# Mutating a minibinder against a DUF892 family protein

The starting design is a three-helix minibinder of 65 residues that lays its first two helices against a DUF892 family protein.

Target: MKLSEHKDLKNAITDLPVKEKDRLLLRLVAKDKVLTEHLHYKLLEDNIDLENRKEQIKADVEAQIADLKKLNAKEGLVKVRKMITSVNHFYKVTKDPVGEVELKIFILNMVPFDFRKSTLGYRDYMILFSTFYLKTVAVTINKYKKLHEDLQFDLSEDLNNLLHKIYSSKLASSAEASNLPKEIN

Starting binder: MDINDLLIAIMDILEEMIENGSEEEKEEAEELLDVIQYLIVQYFDGEDDDKMEEMLEAILSYLRS

Structure prediction before any mutation:
């Protein structure tokens, strides 16, 4: 059932007393944590709060980097995926595409590639990590290219540093096989 | 159980099967790790987390049966 196709229902909702509309609205919002946070951002927060949200994600990432270097590739994959998921949540809440790209570039630049190796004959989780990592880079580049040119310019140095890091690492051959650019002009 | 907890739980079971399982269990575990890799790549951006969580819960349930 689509609300737009049911004029009688739209009118019935519109005709509810204000207190009943408020109760219904709050109940609907409360069912969805992302919608609740989005409305908090939209109605109650300002540009200072947006910068604080970005700085909090960066601080959380920085706090985990030393521990990340002590992990094997399986553990590293899960941790890095959780960091990327936090940025995806940031975007769903703020709808700030520049912040999403900035934060993903930041995380991807911070992540090491020298995870501890398992000697027990387990599957090489470094392949799984590399697949996830390079896919995330590729999607981040696509989102970067959709930004206004001035914003692309502001982020271009950090993105090129990321690409240089990748092509100077053991991920270089996988990056080339995936047609990842070596540099953004 | 969030997706990251599900991933760790599933991978731990599959690693046990590879280390200590029969040849059939080892082969099945390798196939399921391929499925896990596919899911991580396919659903990496979190837009379809409900689908990914459902699939991982089904895999975990299968492994515990």
């Amino acid at each position: 059932m689509k609300l737009s196709e049911h004029k009688d229902l739209k009118n019935a909702i519109t005709d509810l007393p204000v207190k009943e509309k408020d109760r219904l609205l709050l109940r609907l919002v409360a069912k969805d944590k992302v919608l609740t946070e989005h409305l908090h951002y939209k109605l109650l927060e300002d540009n200072i709060d947006l910068e604080n949200r970005k700085e909090q994600i960066k601080a959380d990432v920085e706090a985990q980097i030393a521990d990340l270097k002590k992990l094997n590739a399986k553990e590293g994959l899960v941790k890095v995926r959780k960091m990327i998921t936090s940025v995806n949540h940031f975007y769903k809440v703020t709808k700030d595409p520049v912040g999403e790209v900035e934060l993903k570039i930041f995380i991807l630049n911070m992540v090491p590639f020298d995870f501890r190796k398992s000697t027990l004959g387990y599957r090489d989780y470094m392949i799984l990590f590399s697949t996830f990592y390079l896919k995330t880079v590729a999607v981040t580049i696509n989102k970067y290219k959709k930004l206004h040119e001035d914003l692309q310019f502001d982020l271009s140095e950090d993105l090129n540093n990321l690409l240089h890091k990748i092509y100077s690492s053991k991920l270089a051959s996988s990056a080339e096989a995936s047609n990842l650019p070596k540099e953004i002009n | 159980m969030d997706i990251n907890d599900l991933l760790i739980a599933i991978m731990d079971i599959l690693e046990e099967m590879i280390e200590n399982g029969s040849e059939e269990e080892k082969e099945e575990a390798e196939e399921l790790l391929d499925v896990i890799q596919y899911l991580i790549v396919q659903y990496f951006d979190g837009e379809d987390d409900d689908k990914m969580e459902e699939m991982l819960e089904a895999i975990l349930s299968y492994l515990r049966s």

From helix 1, binder I8, M11, D12 and E15 surround target K74. From helix 2, binder E30 and D34 form salt bridges with target R123, while binder I40, V41 and loop residue F44 cover a patch that includes target L128, F132 and K135. All structures and binding changes here are computed, and none is measured experimentally. Each candidate is built on the current lead, initially the starting design.

## L33->R + D45->E

Binder L33, in helix 2, rests against target R123, and loop residue D45 has a backbone hydrogen bond with target N88. The candidate comes out far behind in the prediction, with no reliable pose. Placing one arginine beside another may cause repulsion, though neither mutation is tested alone.

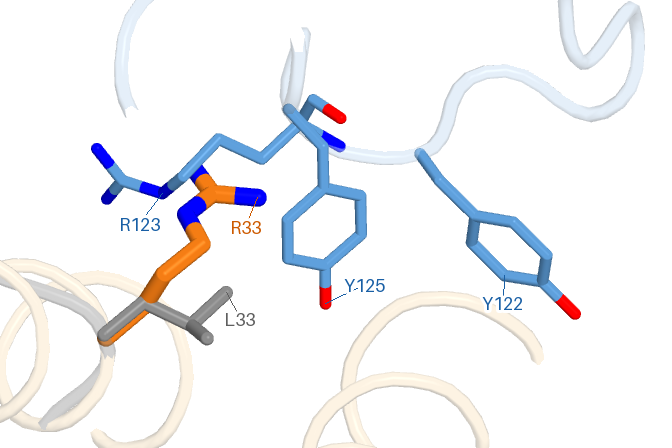
L33->R overlaid on the earlier pose near target Y122, R123 and Y125, with the old side chain gray, the new one orange and target residues blue. In every panel, a dashed line is a polar contact in that particular model; a bond that most other predictions lack is treated as absent in the text.

## D12->M

Binder D12, in helix 1, forms a salt bridge with target K74. Methionine here is expected to hurt badly, and the binder can no longer be placed with confidence. A neutral side chain cannot balance the lysine's charge, which suggests this pairing is an anchor.

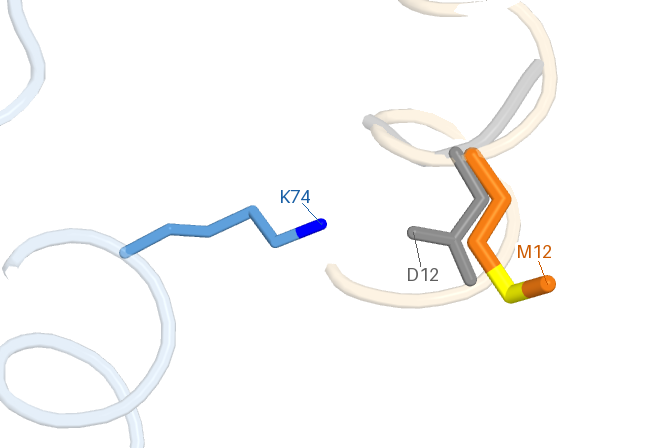
D12->M overlaid on the earlier pose beside target K74.

## I3->E + L7->R

Binder I3 and L7, both in helix 1, only graze target R81. The prediction puts this pair far behind and yields no dependable pose. Binder R7 might repel target R81, or the two new charges might disturb the binder's own packing.

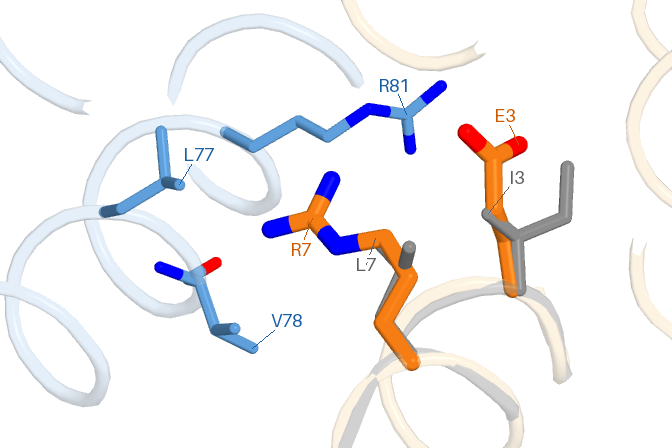
I3->E + L7->R overlaid on the earlier pose near target L77, V78 and R81.

## I3->V + D12->K

In helix 1, binder I3 brushes target R81 and binder D12 pairs with target K74. Together the mutations are expected to hurt severely, leaving the pose uncertain. Given D12->M, reversing the charge beside the target lysine is the likelier cause.

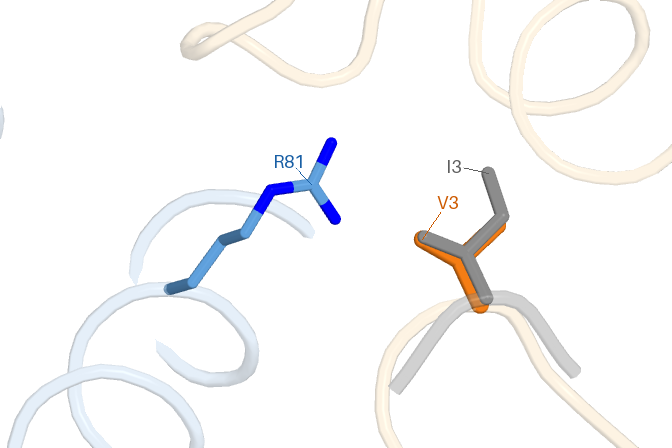
I3->V beside target R81.

## M11->V

Binder M11 reaches from helix 1 to target K74 and Y125. Valine falls far behind in the prediction, without a trustworthy pose. Its short, branched side chain probably cannot span the same gap, and it is less suited to a helix.

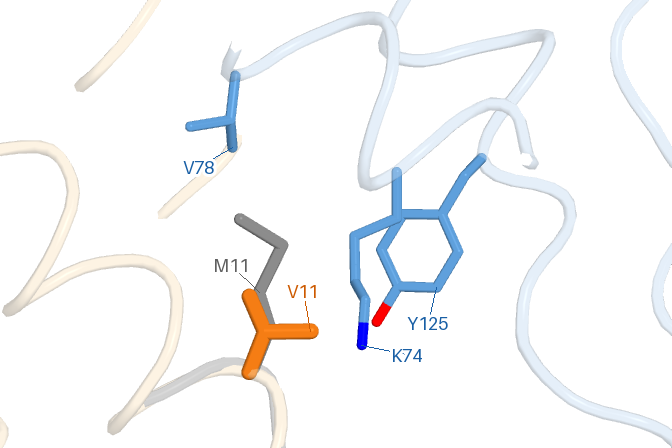
M11->V overlaid on the earlier pose near target K74, V78 and Y125.

## I40->E + G46->Q

Binder I40, in helix 2, nestles against target L77, L128 and F132, while loop residue G46 skims target N88 and K92. This candidate is expected to hurt greatly, and no convincing pose emerges. Burying a carboxylate among hydrophobic residues is a plausible cause, although losing glycine could also strain the loop.

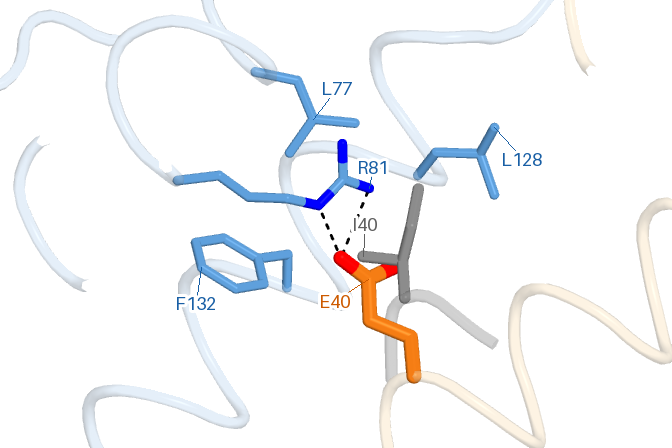
I40->E among target L77, R81, L128 and F132.

## I8->V + L33->W

Binder I8, in helix 1, touches target K74 and V78, and binder L33, in helix 2, touches target R123. The prediction is about level, so the current lead stays. Valine keeps only target V78, tryptophan adds target Y125, and contacts rearrange around target R81. Gains and losses may cancel.

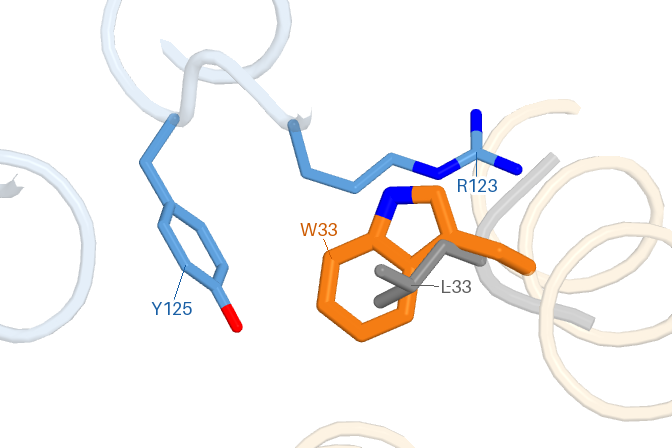
L33->W beside target R123 and Y125.

## E30->I + D49->K

Binder E30, in helix 2, holds target R123 by a salt bridge and a backbone hydrogen bond. Binder D49, in helix 3, pairs with target R81. The candidate lands far behind in the prediction, its placement unresolved. Removing two acids and adding a base probably suits this positive surface poorly.

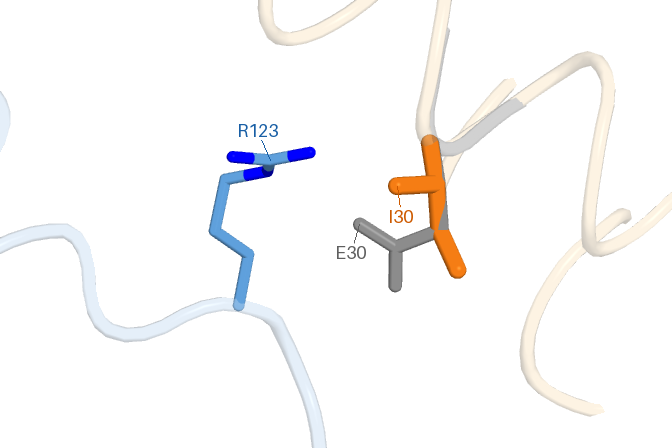
E30->I overlaid on the earlier pose beside target R123.

## L33->F

Binder L33, which lies against target R123 from helix 2, now changes alone. Predicted binding is essentially unchanged, and leucine is retained. Phenylalanine reaches target Y125 as tryptophan does, but the extra contact appears to add little.

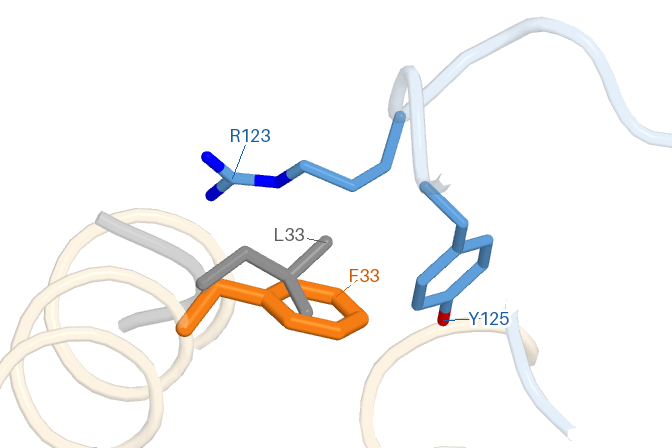
L33->F beside target R123 and Y125.

## I8->L + E15->D

In helix 1, binder I8 contacts target K74 and V78. Binder E15 lies against target K74, Y122 and Y125, with a salt bridge to the first and a hydrogen bond to the last. The pair comes out far ahead in the prediction and becomes the current lead.

Leucine adds target E75, and the shorter aspartate keeps both polar bonds while leaving target Y122. Binder N4 shifts from target V78 to hydrogen bonds with target R81 and T85. Helix 1 may be better seated, but neither mutation can be credited separately.

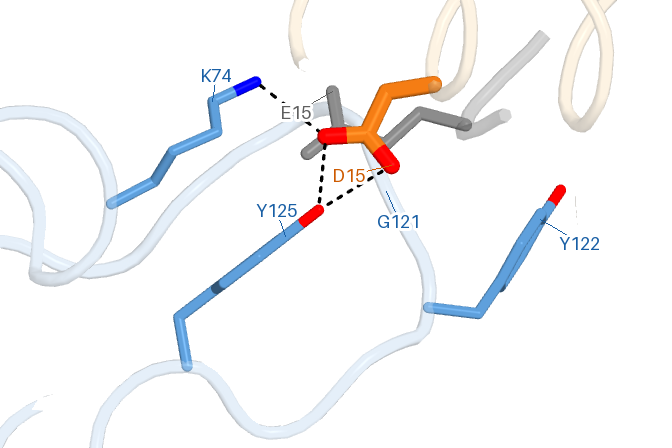
E15->D among target K74, G121, Y122 and Y125.

## E19->W + V41->A

Binder E19, in helix 1, touches target L120, and binder V41, in helix 2, leans on target T131 and K135. The combination is expected to hurt and is dropped. Tryptophan finds no new partner, alanine has only a backbone hydrogen bond with target K135, and binder I40 loses target L77. Looser packing along helix 2 may be responsible.

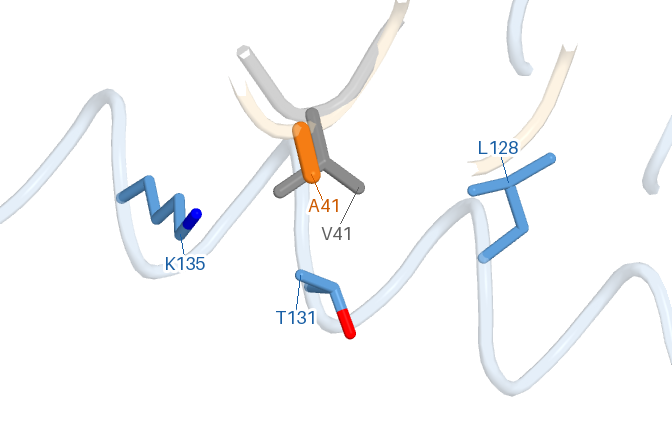
V41->A near target L128, T131 and K135.

## F44->V

Binder F44, in the loop after helix 2, covers target F132, K135, T136 and V139. Valine is expected to help and joins the current lead. It keeps all those partners except T136 and gains a backbone hydrogen bond with target N88.

Binder I40, D45 and G46 pick up target F132, K143 and K92, respectively, while binder D49 loses its salt bridge to target R81. The smaller side chain likely lets the loop settle closer.

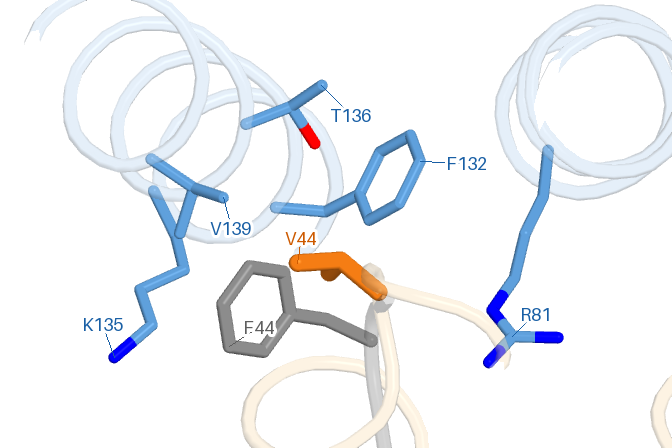
F44->V among target R81, F132, K135, T136 and V139.

## N4->L + D34->S

Binder N4, in helix 1, hydrogen bonds with target R81 and T85 and touches target K82. Binder D34, in helix 2, pairs with target R123. In the prediction, the candidate comes out far behind. Leucine meets target V78 and R81 without hydrogen bonds, and serine has no stable partner. Either loss of polar bonding could contribute.

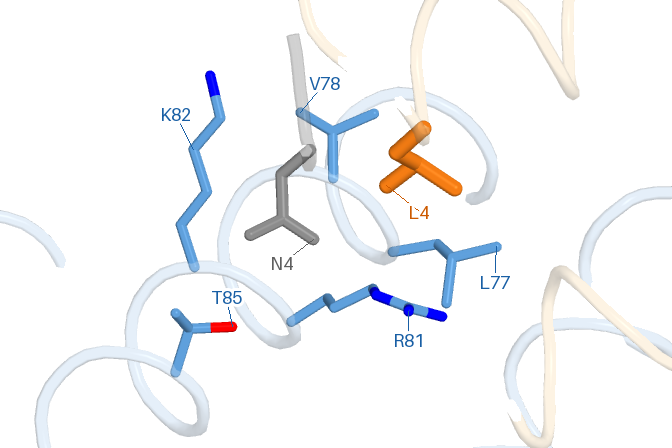
N4->L near target L77, V78, R81, K82 and T85.

## L8->I + E30->K

Binder L8, in helix 1, sits against target K74 and V78. Binder E30, in helix 2, touches target Y122 and has a backbone hydrogen bond with target R123. These mutations are expected to hurt. Isoleucine keeps only target V78, lysine scarcely reaches target Y122, and binder N4 loses target T85. A shifted helix 1 and repulsion near the arginine are both possible.

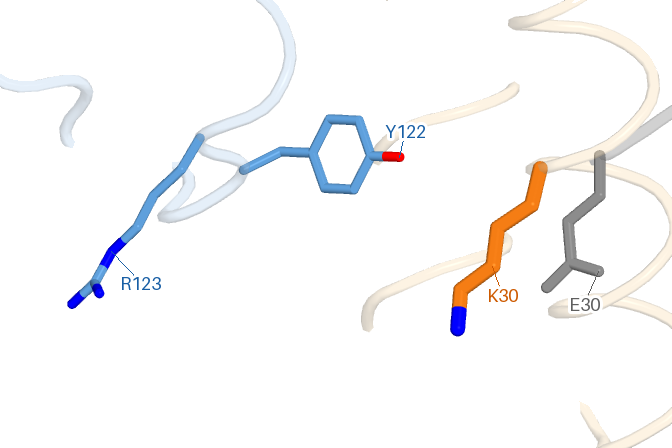
E30->K beside target Y122 and R123.

## D2->E + L7->I

Binder D2, in the N-terminal loop, hardly reaches target K82, and binder L7, in helix 1, now rests on target R81. The candidate comes out ahead in the prediction and is carried forward. Glutamate forms a salt bridge with target K82 and isoleucine keeps target R81, although binder D34 loses its bridge to target R123. The acid's extra reach is a plausible but unisolated cause.

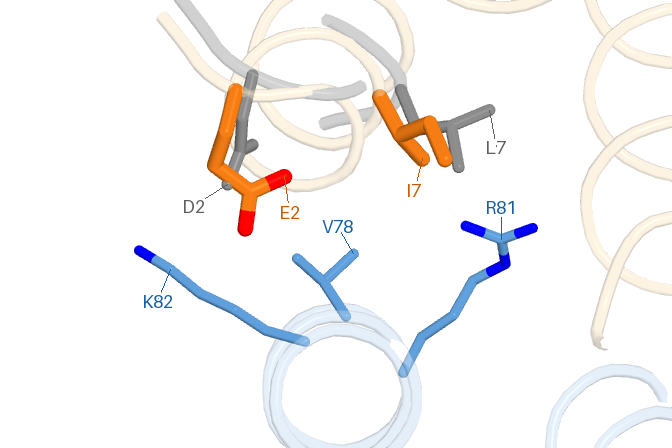
D2->E + L7->I near target V78, R81 and K82.

## L33->Y + Q37->A

In helix 2, binder L33 touches target R123 and binder Q37 touches target L128. The prediction is roughly a tie, and neither mutation is kept. Tyrosine adds target Y125 and L128, and alanine still meets the latter. Again, an aromatic ring here seems merely tolerated.

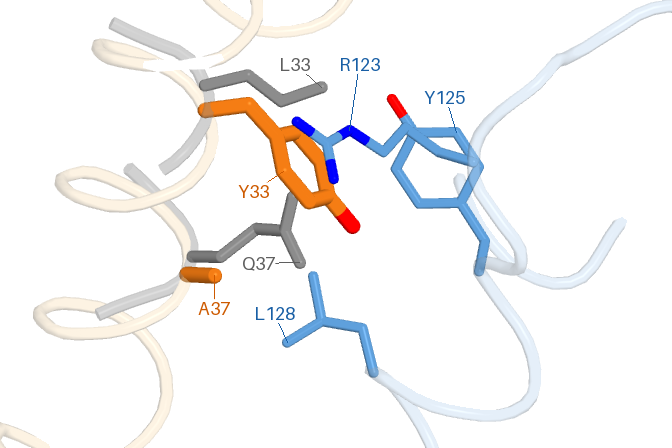
L33->Y + Q37->A near target R123, Y125 and L128.

## E2->R + I7->L

Binder E2, near the N terminus, pairs with target K82, and binder I7, in helix 1, contacts target R81. The change is expected to hurt sharply and gives no credible pose. Since earlier leads accommodate leucine at position 7, arginine facing a target lysine is the stronger suspect.

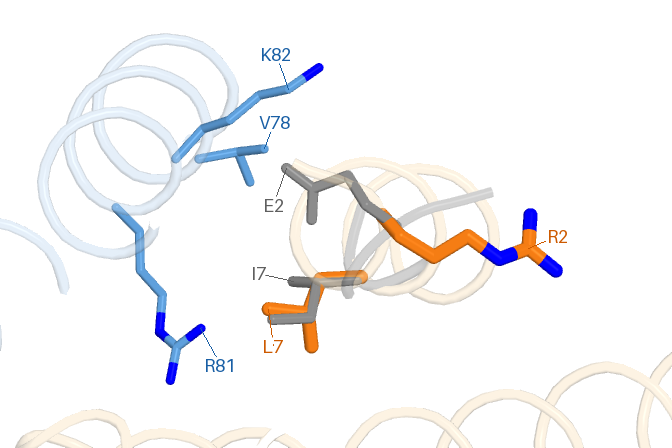
E2->R + I7->L overlaid on the earlier pose near target V78, R81 and K82.

## The final design and what the target favors

The best design carries D2->E + L7->I + I8->L + E15->D + F44->V. It comes out far ahead of the start in the prediction, with a confidently modelled interface.

Final binder: MEINDLILAIMDILDEMIENGSEEEKEEAEELLDVIQYLIVQYVDGEDDDKMEEMLEAILSYLRS

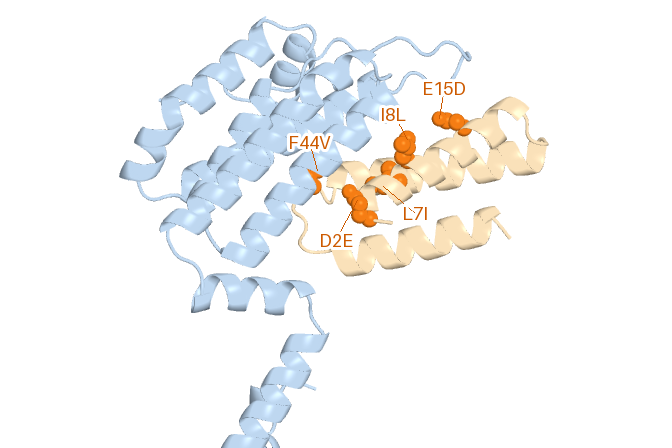
The final complex, with the target pale blue, the binder pale orange and side chains that differ from the start as orange spheres.

The predictions favor acidic side chains facing this target's lysines and arginines: binder D12 and D15 at target K74, binder E2 and D5 at target K82, and binder E30 at target R123. They also favor a hydrogen-bonding residue at binder position 4, facing target R81 and T85.

For packing, the favored binder has leucine at 8, a long methionine at 11, branched hydrophobic residues at 7, 40 and 41, and a compact valine at 44. Position 33 accepts aromatic rings without a predicted gain.

The predictions argue against removing the acid at binder position 12 or shortening 11 to valine. Less certainly, because the mutations come in pairs, they disfavor positive charges facing the target's basic residues, a charge at 40 and a trimmed side chain at 41.